Researcher: The target is shikimate kinase from Campylobacter iguaniorum, and the site of interest spans helices and a neighbouring loop. The binder is a nanobody, numbered sequentially along its chain rather than by an antibody scheme.

Target: MSTQNIVLSGFMGSGKSTIAKALATNLDKFMLDCDYILEGFNAMKAKDMRAKFGDLAFKISQEKMFLFLKNSVKNSVIATGGNMHWLSLNELGVNFYLKTSFETIIDRLSKDKNELEKRPIFQDMQKACKLHVQTQDKFSQMADFTIVTDDKSIELVKDEILNLIKEKL

Starting nanobody: EVQLQASGGGLVQAGGSLRLSCAASRSNLEFYVAGWYRQAPGKQRELVASIALLDSTRYPDSVKGRFAISRDNAENTVYLQMNSLKPEDTAVYYCNTEYSDFNEFWGQGTQVTVSS

The predicted pose of the binder on its target:
Amino acid sequence: MSTQNIVLSGFMGSGKSTIAKALATNLDKFMLDCDYILEGFNAMKAKDMRAKFGDLAFKISQEKMFLFLKNSVKNSVIATGGNMHWLSLNELGVNFYLKTSFETIIDRLSKDKNELEKRPIFQDMQKACKLHVQTQDKFSQMADFTIVTDDKSIELVKDEILNLIKEKL
Amino acid sequence: EVQLQASGGGLVQAGGSLRLSCAASRSNLEFYVAGWYRQAPGKQRELVASIALLDSTRYPDSVKGRFAISRDNAENTVYLQMNSLKPEDTAVYYCNTEYSDFNEFWGQGTQVTVSS
Repeated sequence: MSTQNIVLSGFMGSGKSTIAKALATNLDKFMLDCDYILEGFNAMKAKDMRAKFGDLAFKISQEKMFLFLKNSVKNSVIATGGNMHWLSLNELGVNFYLKTSFETIIDRLSKDKNELEKRPIFQDMQKACKLHVQTQDKFSQMADFTIVTDDKSIELVKDEILNLIKEKL
Repeated sequence: EVQLQASGGGLVQAGGSLRLSCAASRSNLEFYVAGWYRQAPGKQRELVASIALLDSTRYPDSVKGRFAISRDNAENTVYLQMNSLKPEDTAVYYCNTEYSDFNEFWGQGTQVTVSS
């Protein structure tokens, strides 16, 4: 059996963590959530880390985690952070890019107040939209597979990924 | 605000090598993710190489194994070593840096022309 990791990438609000949990359960694999790993490493939430120590320190912790995952982690499902586009995520394993339009992301976040509050970038929608546009090509360029999530249920997205795993891996 | 000066372009025959330099001023490059991009006429600008804060690197498949990005913090300069050049590598090459996801700083382009 392959020891490659299954990697989910995409912009904030694309559903990476939810899909990763469903995949890991179906595949009987550990699920690693990069946001939670960083929270543990930094002993605080991402927004608090950035507020207290700045963006530079946060990016350094992201890269430390990336190098650990790349060099030491196998046979897992990894949900990457939504702003990790500057790291070569396809080096972590087989990379499924969850491509989600900005409109769909905003619609999903508007229905869950807690998710919106976790992500300060969405306090400025013009900046959030600009970032979504700027990073889309970066995510796409490192994708082994691109999964459009617009107008699809979590179950449908999960099944598409499972079929690709069975057919191509 | 970082100021960037790219240099080292020129005309080279296929199979040759060039080394591009991107010197920074007004801030130290060690605090930035740095990258090289290229744009051929009529095409979109594309990433060619980047180097992160702990020196992890990223390359698209089109240049992987042929191009190498490096950083010299003492000289405050980022380099792109380009080997085994092909005519399709012909483009204007730009360096950039970013401190945060919103603040990118770009140098002036330097022309690289690879003749067959």

Modeller: The structures and binding outcomes here are all computed, with no measurements behind them. The starting nanobody, our first baseline, has no reliable placement on the target.

Researcher: Imagine a mutant with Phe31 to Leu, Asp55 to Glu and Ser100 to Gly. How does its affinity compare?

Modeller: Predicted affinity is lower. The swaps touch all three binding loops, the CDRs, but neither design docks convincingly, so contacts cannot explain it.

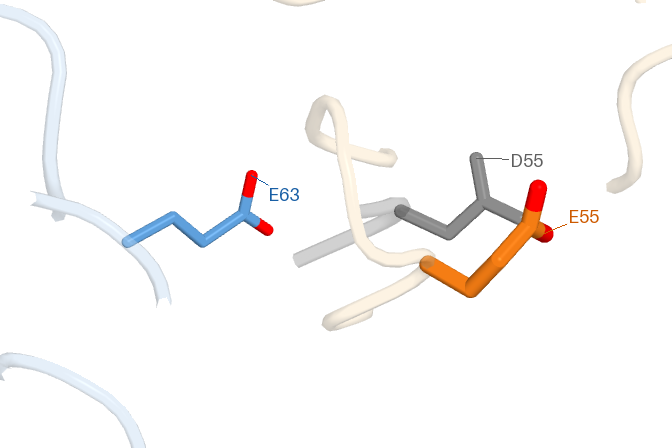
Asp55 to Glu near target Glu63, with the old side chain gray, the new one orange and target residues blue. Only one of the repeated predictions is pictured each time, with dashes for its possible hydrogen bonds; the text follows the consensus of the predictions, so the two can differ.

Researcher: After Val33 to Thr and Ser56 to Gln, does binding go down?

Modeller: Yes, predicted binding falls. CDR1 gains a hydroxyl and CDR2 a longer polar side chain, with the placement still unresolved.

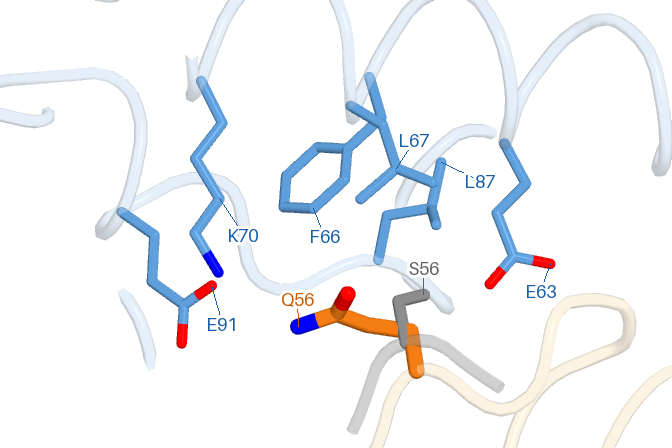
Ser56 to Gln near target Glu63, Phe66 and Leu67.

Researcher: Do Ala52 to Val and Ser100 to Tyr make a weaker binder?

Modeller: Yes, weaker by prediction. They add bulk to CDR2 and CDR3, again without a dependable structure to interpret.

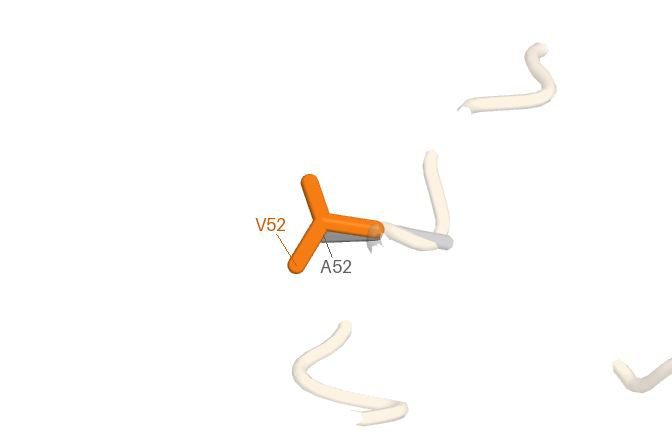
Ala52 to Val, with the old binder laid onto the new pose.

Researcher: In what direction, if any, do Phe31 to Val and Ser56 to Ile move binding?

Modeller: Downward, as modelled. CDR1 loses a ring and CDR2 becomes greasier, and docking stays uncertain. The start remains the baseline.

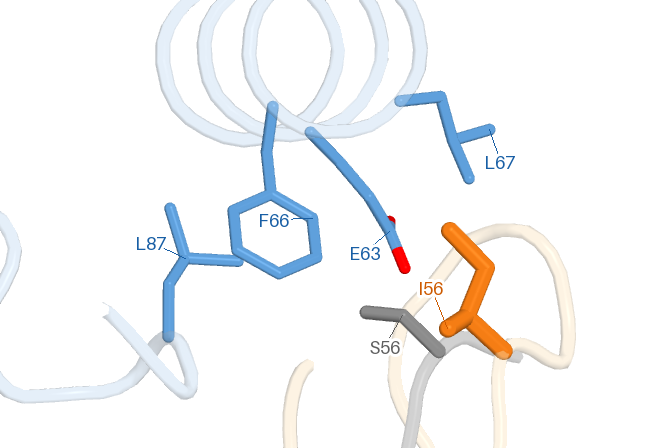
Ser56 to Ile near target Glu63, Phe66, Leu67 and Leu87.

Researcher: Do Ala34 to Pro, Tyr99 to Gly and Phe102 to Asn weaken or strengthen the grip?

Modeller: They greatly strengthen the predicted grip, and this mutant becomes the baseline. A defined pose emerges. In CDR3, Asn102 rests against target Leu131 and makes a backbone hydrogen bond to target Gln134, while Gly99 grazes target Lys59. Pro34 in CDR1 has no lasting contact, though it may shape its loop. The swaps share the credit.

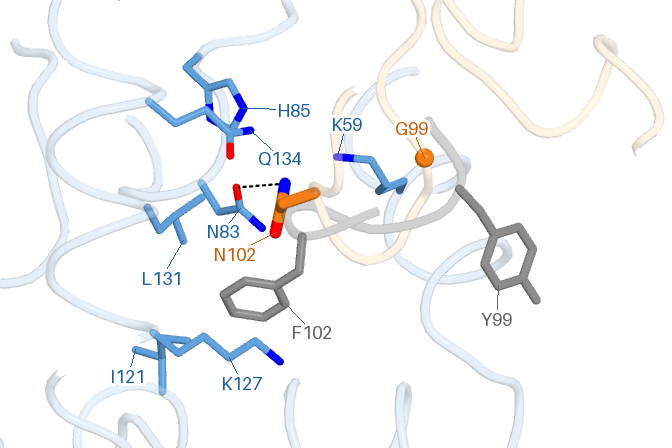
Phe102 to Asn and Tyr99 to Gly near target Lys59, Asn83, Leu131 and Gln134.

Researcher: How does affinity compare with Arg58 to Asn and Asn102 back to Phe?

Modeller: It is predicted to be lower. In CDR2, Arg58 hydrogen-bonds to the backbone of target His85 and lies against target Ser88 and Met142. The shorter Asn reaches only Ser88. Phe102 touches target Asn83, His85 and Leu131 but loses the bond to Gln134. Either loss could matter.

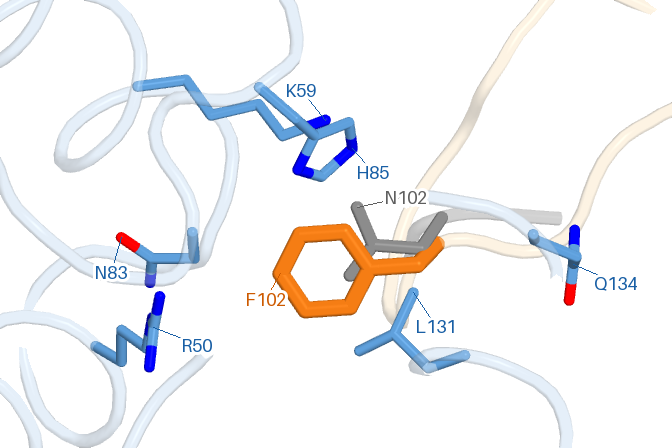
Asn102 to Phe near target Asn83, His85, Leu131 and Gln134.

Researcher: Does binding drop after Val33 to Asp, Arg58 to Leu and Ser100 to Leu?

Modeller: Yes, sharply in the prediction, and the pose becomes unreliable. In the baseline, Val33 meets target Trp86, and Ser100 meets target Asp55 and Leu56. A charge beside that tryptophan may be costly, and Leu58 cannot replace arginine's side-chain hydrogen bond.

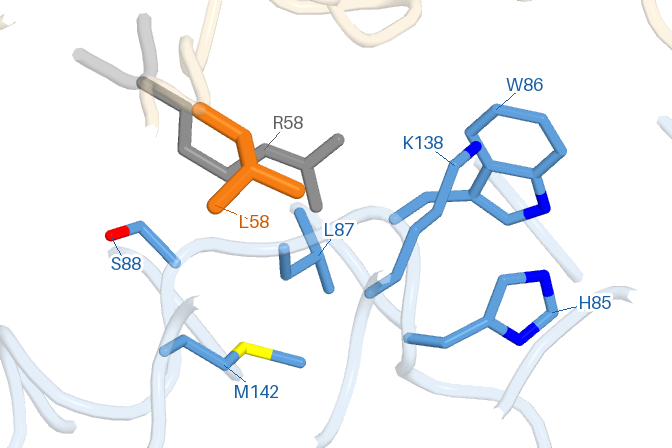
Arg58 to Leu near target His85, Trp86, Ser88 and Met142.

Researcher: Is a mutant with Ala52 to Gly and Tyr59 to Arg weaker?

Modeller: It is predicted to be stronger, in fact, and becomes the baseline. Both swaps lie in CDR2. Ala52 leans on target Trp86, whereas Gly only brushes it and target Glu63. Arg59 skims target Met142, where Tyr has no steady partner. Such faint contacts do not explain the gain.

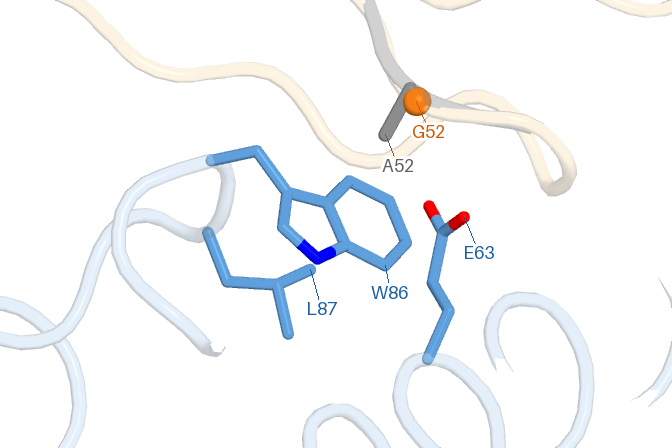
Ala52 to Gly near target Glu63, Trp86 and Leu87.

Researcher: Which way do the nanobody swaps Leu54 to Phe and Asp55 to Phe move binding?

Modeller: Far downward, as computed, leaving no trustworthy pose. Leu54 in CDR2 nestles among target Ile60, Glu63, Lys64 and Leu67, while the binder's Asp55 hardly reaches Glu63. Rigid rings may fit poorly against this helix.

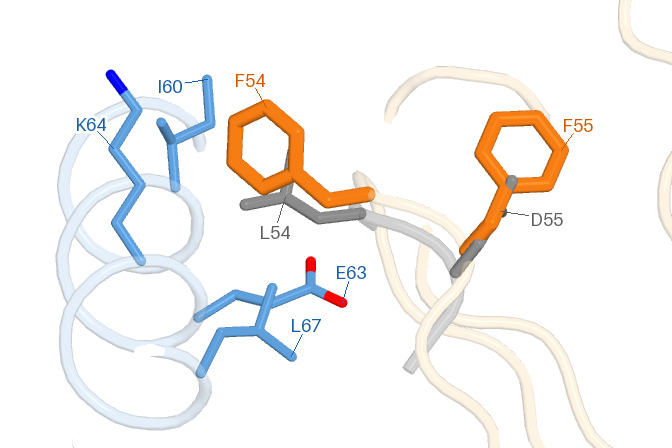
Leu54 to Phe and Asp55 to Phe near target Ile60, Glu63, Lys64 and Leu67.

Researcher: Do Leu53 to Ile, Ser100 to Thr and Glu104 to Gln loosen or tighten the grip?

Modeller: They loosen the modelled grip. Ile53 keeps leucine's contacts with target Leu56, Lys59, Ile60 and Glu63, and Thr100 keeps serine's partners. In CDR3, however, neutral Gln104 loses glutamate's salt bridge to target Lys138 and only skims target Gln134. Asn102 also loses its bond to that glutamine. These losses are the likeliest cause, though no swap is isolated.

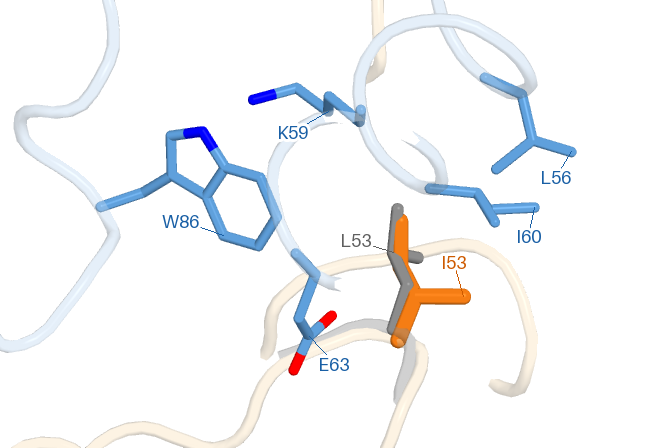
Leu53 to Ile near target Leu56, Lys59, Ile60 and Glu63.

Researcher: Suppose the only swaps are Leu53 to Val and Leu54 to Thr. How does affinity compare?

Modeller: Expected affinity is much lower, and the docking turns uncertain. Both leucines cover the target helix around Ile60 and make backbone hydrogen bonds to target Glu63. Shorter, beta-branched side chains probably cover less of that nonpolar surface.

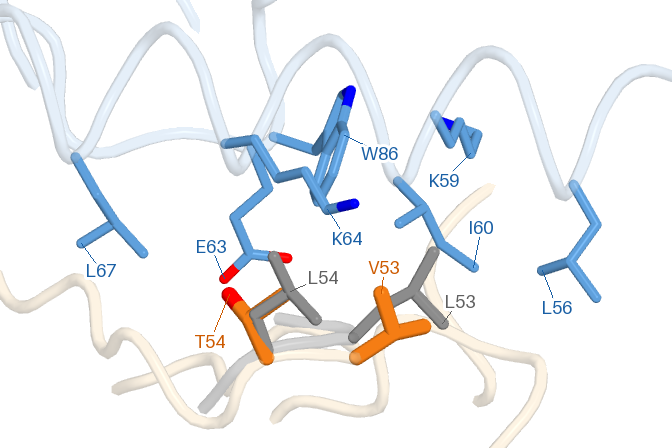
Leu53 to Val and Leu54 to Thr, laid onto the earlier pose near target Leu56, Ile60, Glu63 and Leu67.

Researcher: After Thr57 to Leu and Gly99 to Gln, does binding go down?

Modeller: No, predicted binding goes up, making this the baseline. Leu57 in CDR2, like Thr, only grazes target Ser88 and Glu91. Gln99 still brushes target Lys59 and now also target Asp55, while Ser100 stops packing against target Asp55 and Leu56. The contacts offer no clear reason for the gain.

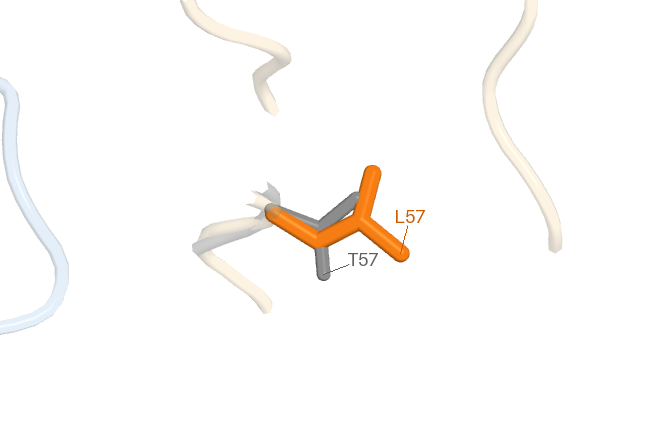
Thr57 to Leu in close-up.

Researcher: Do Arg59 back to Tyr and Asn102 back to Phe make a weaker binder?

Modeller: Yes, far weaker by prediction. Baseline Asn102 now hydrogen-bonds to target Lys59 and Asn83 as well as Gln134. Phe loses these bonds and merely brushes target Asn83 and Leu131. Tyr59 gives up the light touch on target Met142, and new packing between binder Tyr37 and target Lys138 does not compensate. Both mutants restoring Phe102 fare worse, suggesting a small polar residue suits this spot, although each carries another swap.

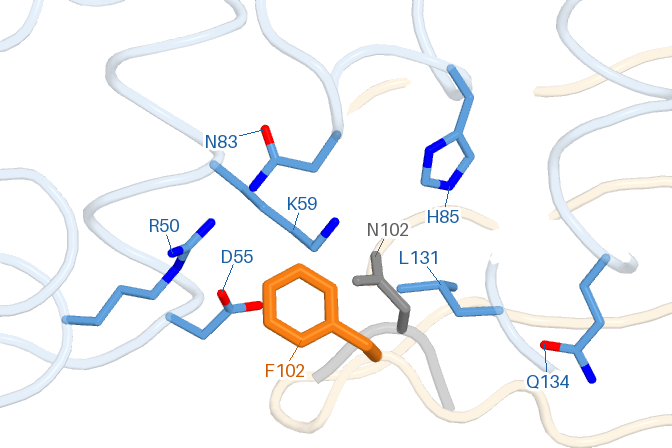
Asn102 to Phe near target Lys59, Asn83, Leu131 and Gln134.

Researcher: In what direction do Ser56 to Glu and Ser100 to Lys move binding?

Modeller: Steeply downward in the model, with no settled placement. Ser56 hydrogen-bonds to target Glu63 through backbone and side chain, and sits against target Phe66. Glutamate could crowd that spot and repel Glu63. Ser100 only grazes target Asp55, so lysine's part is unclear.

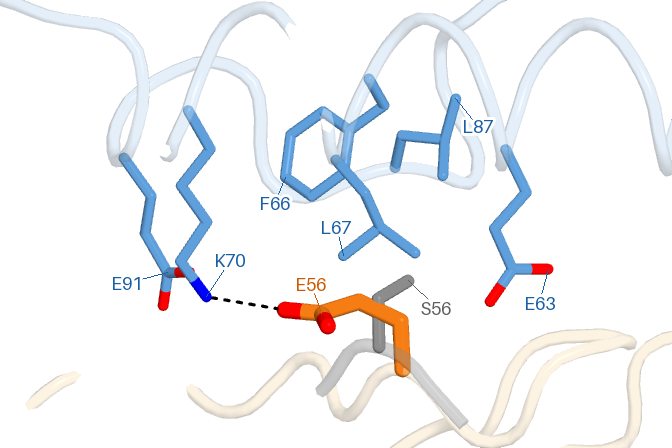
Ser56 to Glu near target Glu63, Phe66 and Glu91.

Researcher: Do Gly52 to Asn and Glu104 to Gln weaken or strengthen the grip?

Modeller: They weaken the predicted grip severely, and no credible pose remains. Asn52 may need room that glycine does not beside target Glu63 and Trp86, while Gln104 removes the charge that pairs with target Lys138.

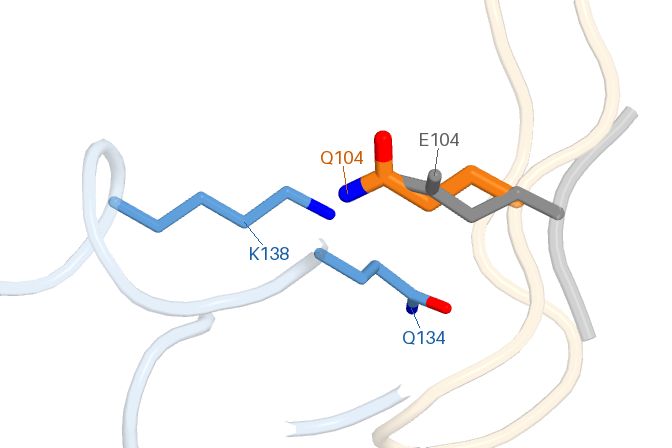
Glu104 to Gln, laid onto the earlier pose near target Gln134 and Lys138.

Researcher: Which design comes out best overall?

Modeller: The one carrying Ala34 to Pro, Ala52 to Gly, Thr57 to Leu, Tyr59 to Arg, Tyr99 to Gln and Phe102 to Asn. It is predicted to bind far better than the start, with a confidently modelled interface.

Final nanobody: EVQLQASGGGLVQAGGSLRLSCAASRSNLEFYVPGWYRQAPGKQRELVASIGLLDSLRRPDSVKGRFAISRDNAENTVYLQMNSLKPEDTAVYYCNTEQSDNNEFWGQGTQVTVSS

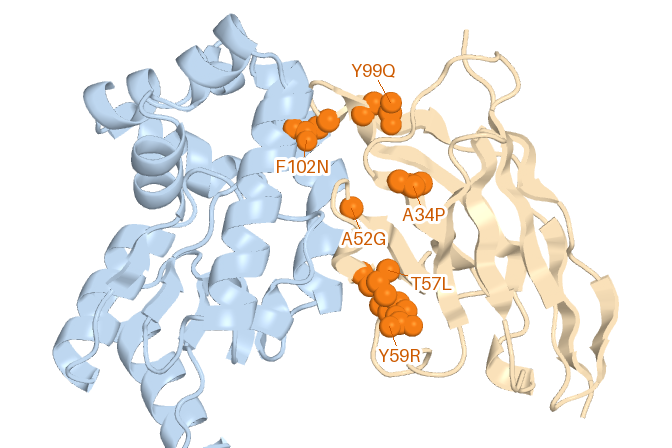
The final complex, with the target pale blue, the binder pale orange and side chains that differ from the start as orange spheres.

Researcher: What does this target want from a binder?

Modeller: In CDR2, the predictions favor Leu53 and Leu54 against the target helix around Ile60, and a small hydrogen-bonding Ser56, all bonding to target Glu63. Long Arg58 reaches the backbone of target His85. In CDR1, Tyr32 and Val33 cover target Leu56 and Trp86, respectively.

In CDR3 they favor polar chemistry: Asn102 bonding to target Lys59, Asn83 and Gln134, and acidic Glu98 and Glu104 pairing with target Lys138.

They disfavor mutants that enlarge or shorten binder Leu54, put acid at binder positions 33 or 56, add bulk at 52, shorten Arg58, restore Phe102 or neutralize Glu104. Because every mutant combines swaps, each of these preferences remains an inference.